The target is an ABM domain-containing protein from Actinomycetes, with this sequence: MVMSMHWAEATPEQYDTVRDAVRWEEIPAAGGQMHVAWFDAQGLHVTDVWESQQAFETFFAERLAPAIQKAGITGAPDTSFHPLHRRHIAPDVSGAA

The starting binder is a nanobody (VHH): EVQLLESGGGEVQPGGSLRLSCAASGFSILFAHLSWYRQAPGKQREWVSTISYDGRTEYAESVKGRFTISRDNAKNTLYLQMSSLRAEDTAVYYCAAGSMFTPSSYRRPPEAYKYWGQGTLVTVKP

In silico complex, binder last:
Amino acid sequence: MVMSMHWAEATPEQYDTVRDAVRWEEIPAAGGQMHVAWFDAQGLHVTDVWESQQAFETFFAERLAPAIQKAGITGAPDTSFHPLHRRHIAPDVSGAA
Amino acid sequence: EVQLLESGGGEVQPGGSLRLSCAASGFSILFAHLSWYRQAPGKQREWVSTISYDGRTEYAESVKGRFTISRDNAKNTLYLQMSSLRAEDTAVYYCAAGSMFTPSSYRRPPEAYKYWGQGTLVTVKP
Repeated sequence: MVMSMHWAEATPEQYDTVRDAVRWEEIPAAGGQMHVAWFDAQGLHVTDVWESQQAFETFFAERLAPAIQKAGITGAPDTSFHPLHRRHIAPDVSGAA
Repeated sequence: EVQLLESGGGEVQPGGSLRLSCAASGFSILFAHLSWYRQAPGKQREWVSTISYDGRTEYAESVKGRFTISRDNAKNTLYLQMSSLRAEDTAVYYCAAGSMFTPSSYRRPPEAYKYWGQGTLVTVKP
């Protein structure tokens, strides 16, 4: 399952606050496989790969949303889910960048 | 641990009022769709009301004009203000929370909700 998410009002500082609070790199989300985040003039963009939409929804409700609220993000994200066709990761790519 | 905890049930005279509360813990209601259901003895669980994460409300026809659903995101709490209560309102009332990712057309069936409270009894005296 590929997830696309866009937060129009999230800043790099708010993203970092949520990452530090949730610690998803140290305490992995059940079913989480890939996370890519980037910023442009339209805010925060996220592309994830999850084992299932339910796995993401559980992580979002139980770990992310409390931290997002605490960081002061009040706008709801634009989100879509798509079936995974193929995932490939270059052999030398590992860990957080 | 995720929990929804209802309170405020009790006995009331016909025409009376009660306010039910549902306190959530272990998750944030900020992006949840929240509903009240009720179940009278020997009957199936019945949808009562929904409040969406963006504040839009819907009500079952049997309770329109008498019940008001509301939410307080800062207190992580859902409410149901009940007025003009009738004997047929006697039931166990349940709160339920579902994902903002559930389409609005599927928010009345109980299968749309992942988290459920234990229930609080409301008795409207004969």

The site spans a helical stretch of the target from Q53 to Q69, loop residues I73, G75, A76 and P77, and strand residues M5, W7, T79 and F81. Numbering runs sequentially along each chain and follows no antibody scheme. In the starting design, the binder's CDR1 lies against the later part of the helical stretch and the loop, while CDR3 meets the earlier part and reaches the strands. All structures and binding effects here are computed, not measured. Each round edits the parent, meaning the best design so far.

Round 1. The binder's F27, in CDR1, only grazes target A61 and E62. What does F27H do to the complex?

Result: The edit is predicted to destabilize the complex and is dropped. The variant has no reliable pose, so its contacts cannot be described. Histidine is smaller and more polar than phenylalanine, and one possibility is that the original ring helps hold CDR1 in shape despite its light contact with the target.

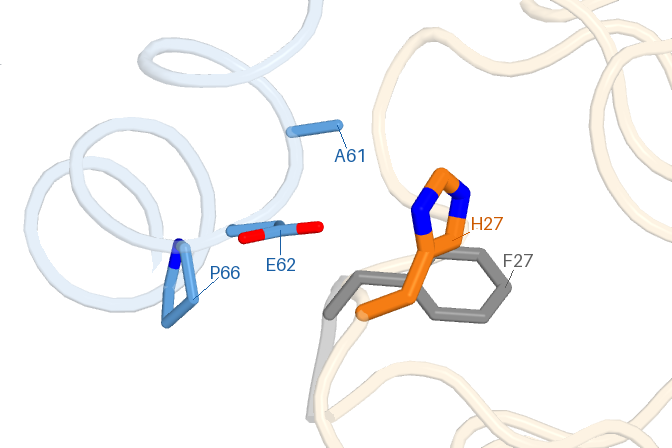
F27H is shown with the old side chain in gray, the new one in orange, and target A61, E62 and P66 in blue. Only one of the repeated predictions is pictured each time, with dashes for its possible hydrogen bonds; the text follows the consensus of the predictions, so the two can differ.

Round 2. L30, also in the binder's CDR1, rests against target Q69. How does L30T compare with the parent?

Result: L30T is predicted to stabilize the complex and is carried forward. T30 forms a hydrogen bond to target Q69. Elsewhere, binder F31 gains contact with target A65, and binder M100 loses contact with target F60. A hydroxyl is probably a better partner than a hydrocarbon for the glutamine amide, although the shifts in packing may also contribute.

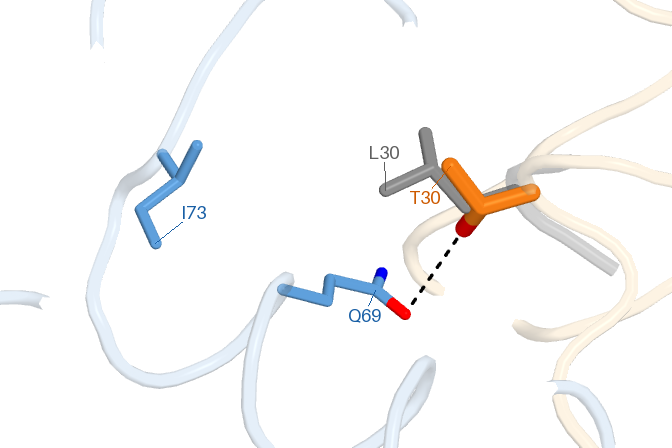
L30T is shown beside target Q69 and I73.

Round 3. The binder's A32, in CDR1, has no consistent contact with the target. What follows from A32M?

Result: Methionine is predicted to stabilize the complex, so the parent becomes L30T+A32M. M32 just brushes target A61, too little contact to explain the gain clearly. The longer, flexible side chain may fill space at the edge of the interface or support the neighboring binder loops.

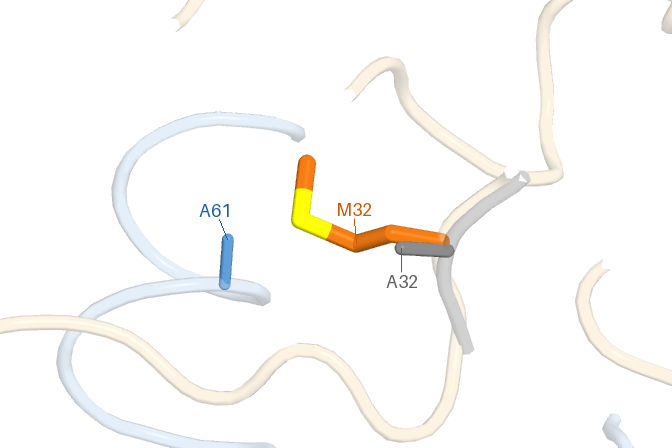
A32M is shown with target A61.

Round 4. In CDR3, the binder's S99 sits against target E57. What is the effect of S99H?

Result: The prediction is a destabilized complex, and serine stays. H99 still lies against target E57 but gains no new partner. The contacts do not explain the loss, though an imidazole ring may be awkward to fit where serine takes up little room.

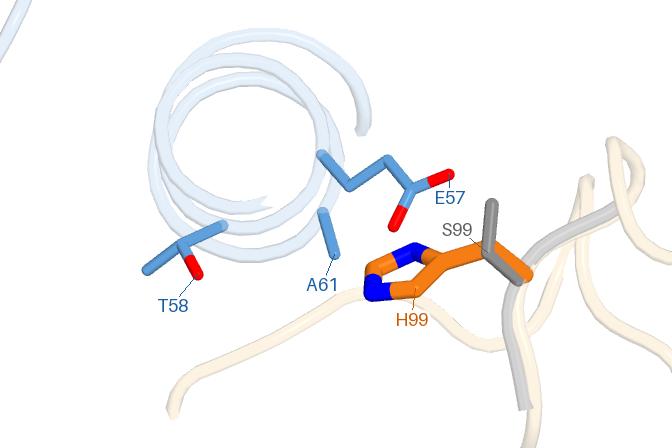
S99H is shown near target E57, T58 and A61.

Round 5. The binder's F31, in CDR1, nestles among target W7, F60, A65, I68, A76 and P77. How does the design fare with F31L?

Result: Leucine is predicted to destabilize the complex and is not kept. L31 retains target F60 and A76 but loses W7, A65, I68 and P77. This nonpolar pocket draws its walls from helix, strand and loop. Leucine is suitably hydrophobic, but it seems to lack the reach and flat face with which an aromatic ring spans them.

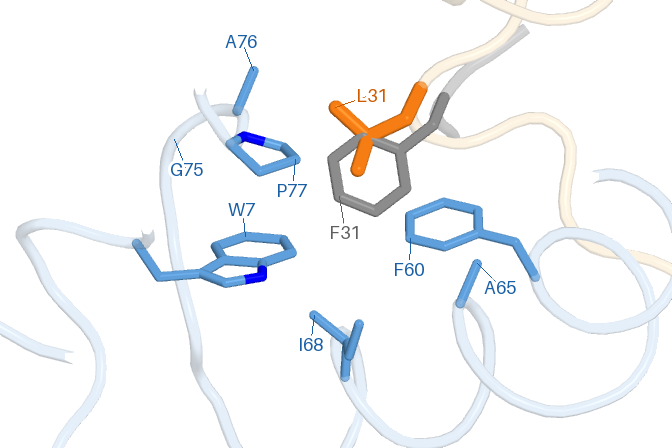
F31L is shown among target W7, F60, A65, I68, G75, A76 and P77.

Round 6. In the current parent, the binder's F27 is packed against target A61 and E62. What happens with F27W?

Result: The edit is predicted to destabilize the complex greatly, and the parent stands. No dependable pose emerges for the variant. The larger indole may not fit between CDR1 and the target helix. Since histidine also loses here, the position seems to need phenylalanine's particular size and nonpolar character, beyond simply having a ring.

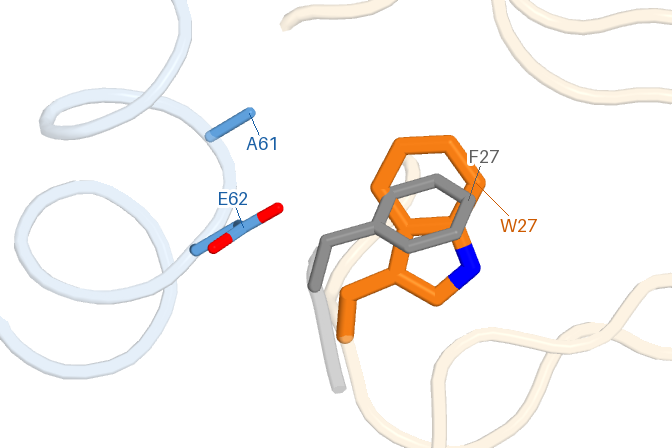
F27W is shown next to target A61 and E62.

Round 7. The binder's Y115, in CDR3, makes a hydrogen bond to target E62. What does Y115F change?

Result: Y115F is predicted to destabilize the complex, so tyrosine remains. F115 only skims target A61 and E62, and the hydrogen bond is gone. Binder S28 gains a hydrogen bond to target Q69, which apparently does not compensate. Because the edit removes only a hydroxyl, that group's bond to the glutamate is the likely source of tyrosine's advantage.

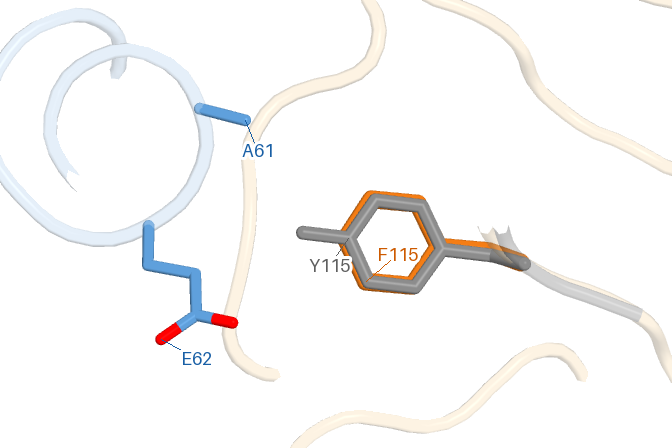
Y115F is shown with target A61 and E62.

Round 8. F101, in the binder's CDR3, is surrounded by target M5, F56, E57, F60, P77, T79 and F81. How does the complex respond to F101I?

Result: A large destabilization is predicted, and the edit is discarded. The variant cannot be placed on the target with confidence. Isoleucine is shorter and branches near the backbone, so it probably cannot fill this pocket or meet the target's aromatic rings as phenylalanine does.

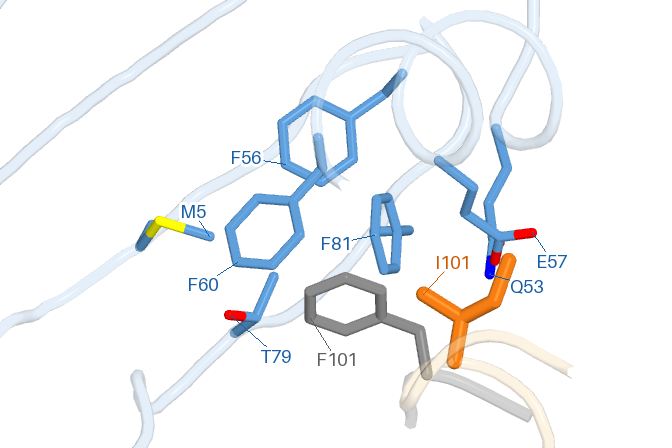
F101I is laid onto the parent's pose, among target M5, Q53, F56, E57, F60, T79 and F81.

Round 9. The binder's F31 occupies the pocket lined by target W7, F60, A65, I68, A76 and P77. What comes of F31S?

Result: Serine is predicted to destabilize the complex severely and is set aside. There is no trustworthy pose from which to read contacts. A small polar side chain would leave the hydrophobic pocket mostly empty, which may be why the loss is greater than with leucine.

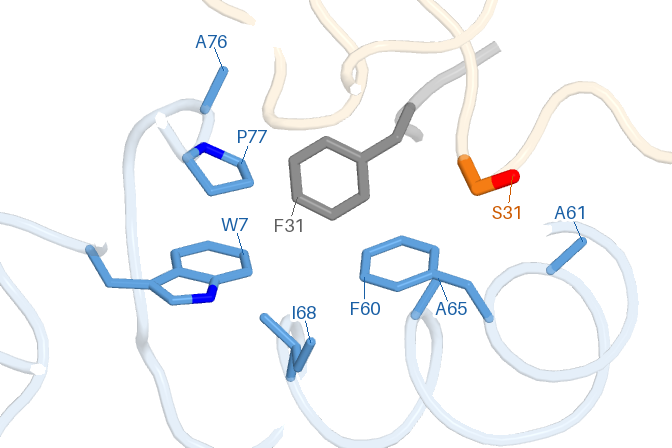
F31S is shown with target W7, F60, A61, A65, I68, A76 and P77.

Round 10. The binder's S99 contacts E57 on the target's helical stretch. What should be expected of S99Y?

Result: S99Y is predicted to destabilize the complex strongly, leaving the parent unchanged. The variant's pose is uncertain. Taken with histidine, tyrosine suggests that space is limited here, and that a bulky side chain may push CDR3 away from the helix.

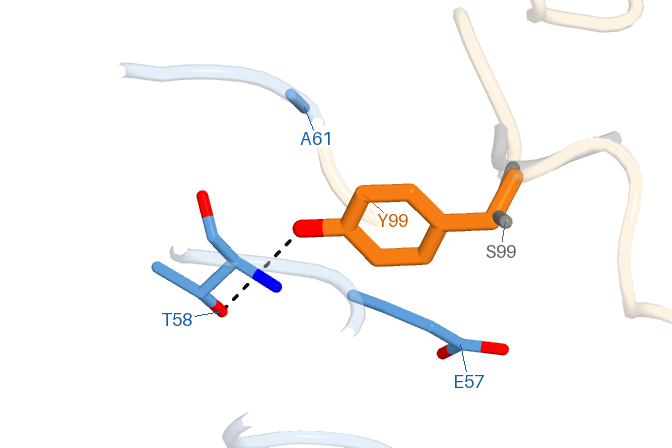
S99Y is shown beside target E57, T58 and A61.

Round 11. The binder's M100, in CDR3, leans on P77 in the target's loop. How does M100R fare?

Result: Arginine is predicted to destabilize the complex by a wide margin and is not adopted. No well-defined pose is found. Both side chains are long and flexible, but arginine ends in a bulky charged group, which is probably costly to remove from water beside a nonpolar loop.

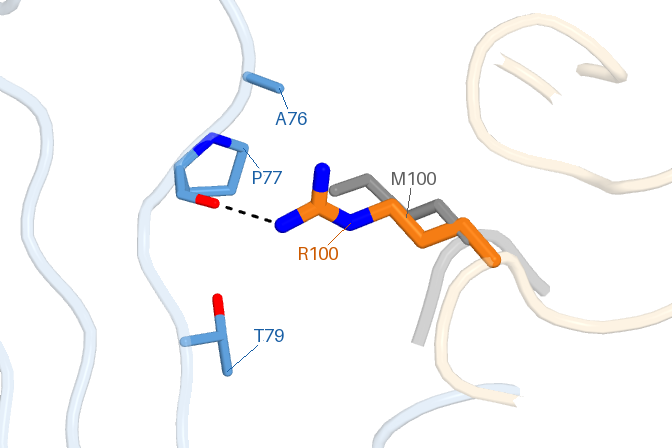
M100R is shown near target A76, P77 and T79.

Round 12. The binder's S99 lies against the acidic target residue E57. What does S99K do?

Result: The complex is predicted to be heavily destabilized, and serine is retained. Lysine could in principle pair with a glutamate, but there is no reliable pose to support such a salt bridge. As with the rings tried here, size is a plausible obstacle, and an opposite charge nearby does not appear to offset it.

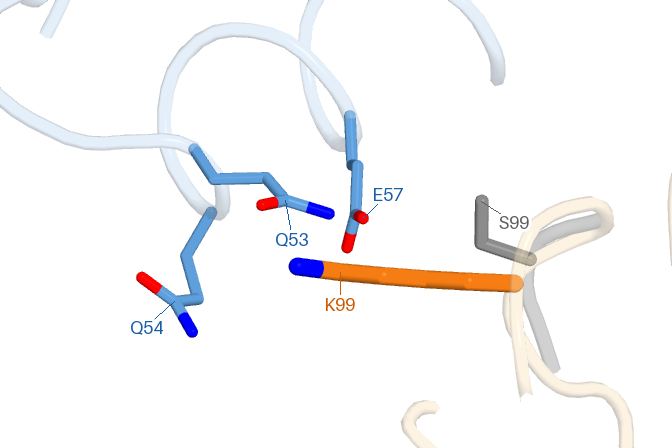
S99K is laid onto the parent's pose, with target Q53, Q54 and E57.

Round 13. The binder's F101 touches target M5, F56, E57, F60, P77, T79 and F81. What is the outcome of F101L?

Result: Leucine is predicted to destabilize the complex greatly, so F101 stays. The variant has no convincing placement on the target. Leucine branches farther from the backbone than isoleucine, yet both lose badly. This points to the missing aromatic ring, with its size and flat shape, as the likely shared cause.

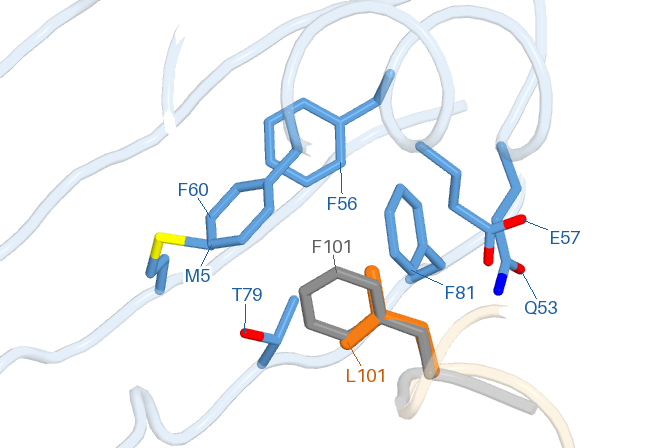
F101L is shown among target M5, Q53, F56, E57, F60, T79 and F81.

Round 14. The ring of the binder's F31 meets target W7, F60, A65, I68, A76 and P77. How does F31Y compare with the parent?

Result: Tyrosine is predicted to stabilize the complex, and the parent becomes L30T+F31Y+A32M. Y31 keeps all of those contacts and adds a hydrogen bond to the backbone of target G75. The gain probably comes from preserving the ring that fills the pocket while placing a hydroxyl within reach of a polar partner in the loop.

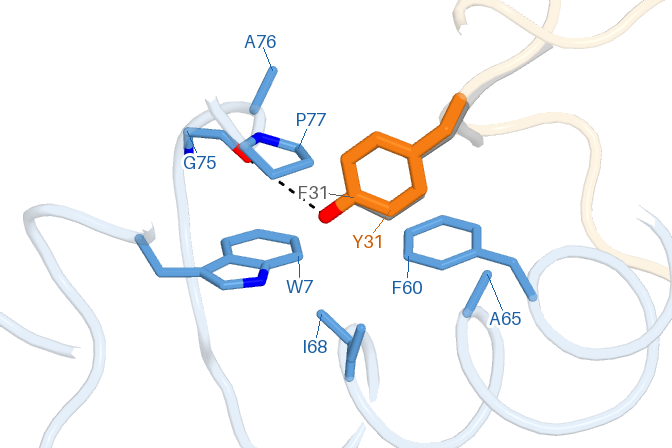
F31Y is shown among target W7, F60, A65, I68, G75, A76 and P77.

Round 15. In this parent, the binder's M100 rests on target A76. What happens with M100V?

Result: Valine is predicted to destabilize the complex sharply and is dropped. V100 makes no lasting contact with the target, while the binder's framework residue V2 gains contact with target E62. Valine is probably too short to reach the loop. Together with arginine, it suggests that this position needs both length and a nonpolar end.

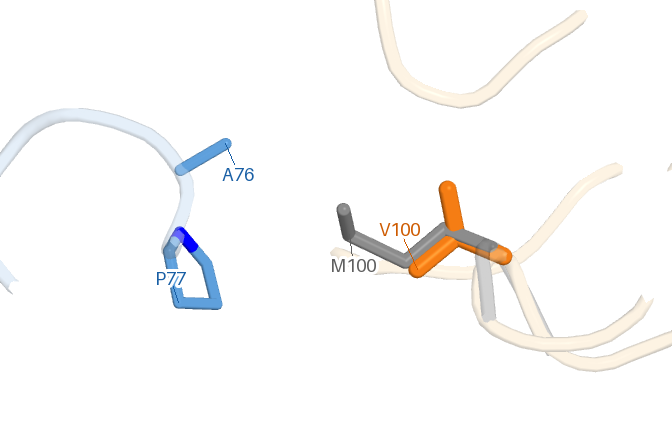
M100V is shown beside target A76 and P77.

Round 16. The binder's S99 still sits against target E57. What effect does S99N have?

Result: S99N is predicted to destabilize the complex, and the parent is kept. N99 stays against target E57 and adds a hydrogen bond to it. However, binder F101 loses its backbone hydrogen bond to target Q53 and its contact with target P77. The larger side chain may shift CDR3, so that a local gain costs more at the nearby pocket. This reading fits the losses with histidine, tyrosine and lysine, all of which are also larger than serine.

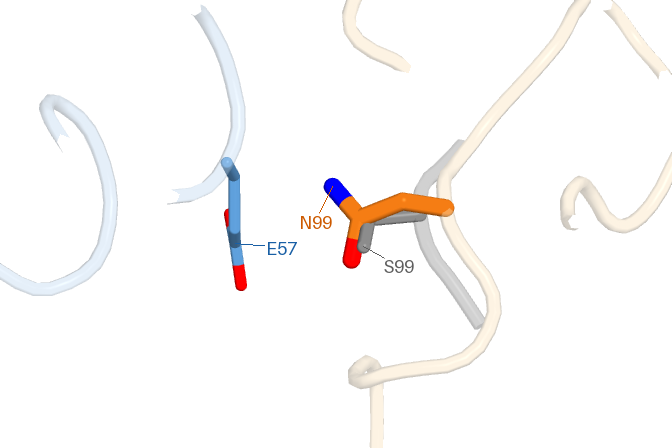
S99N is shown with target E57.

The best design overall is L30T+F31Y+A32M: EVQLLESGGGEVQPGGSLRLSCAASGFSITYMHLSWYRQAPGKQREWVSTISYDGRTEYAESVKGRFTISRDNAKNTLYLQMSSLRAEDTAVYYCAAGSMFTPSSYRRPPEAYKYWGQGTLVTVKP

Together, these CDR1 edits are predicted to stabilize the complex greatly relative to the start, and the modelled interface is moderately confident. Neither T30 nor M32 is among the steady contacts of the final structure, so the reasons for their benefit remain less certain than for Y31.

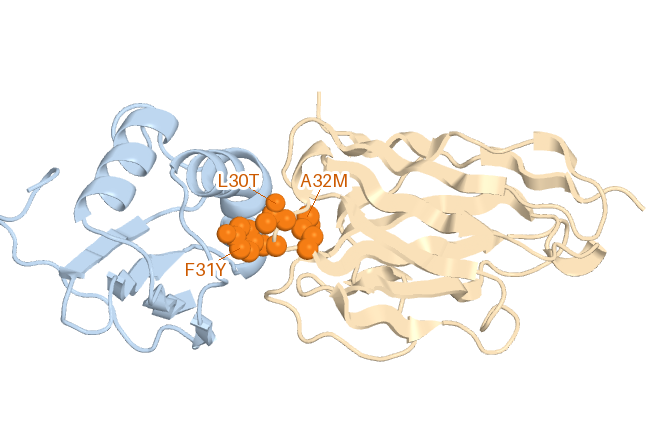
The final complex is shown with the target in pale blue, the binder in pale orange, and the side chains that differ from the start as orange spheres.

Against this target, the predictions favor aromatic anchors at binder positions 31 and 101, in pockets that share target F60. Position 101 does best with phenylalanine, set among target M5, F56 and F81. Position 31 does best with tyrosine, which meets target W7 and I68 and bonds to the backbone of G75.

Around these anchors, the predictions favor a binder with phenylalanine at 27, a small serine at 99, a long nonpolar methionine at 100, and a tyrosine at 115 to bond with target E62. They also prefer threonine to leucine at 30 and methionine to alanine at 32. Binder S28, Y53 and K114 contact the target too, but their preferences are untested. The changes to avoid, by these predictions, are replacing either anchor with a smaller nonaromatic residue, swapping the ring at 27, shortening the side chain or adding a positive charge at 100, removing the hydroxyl at 115, and enlarging 99, even when the larger residue offers a hydrogen bond or a complementary charge.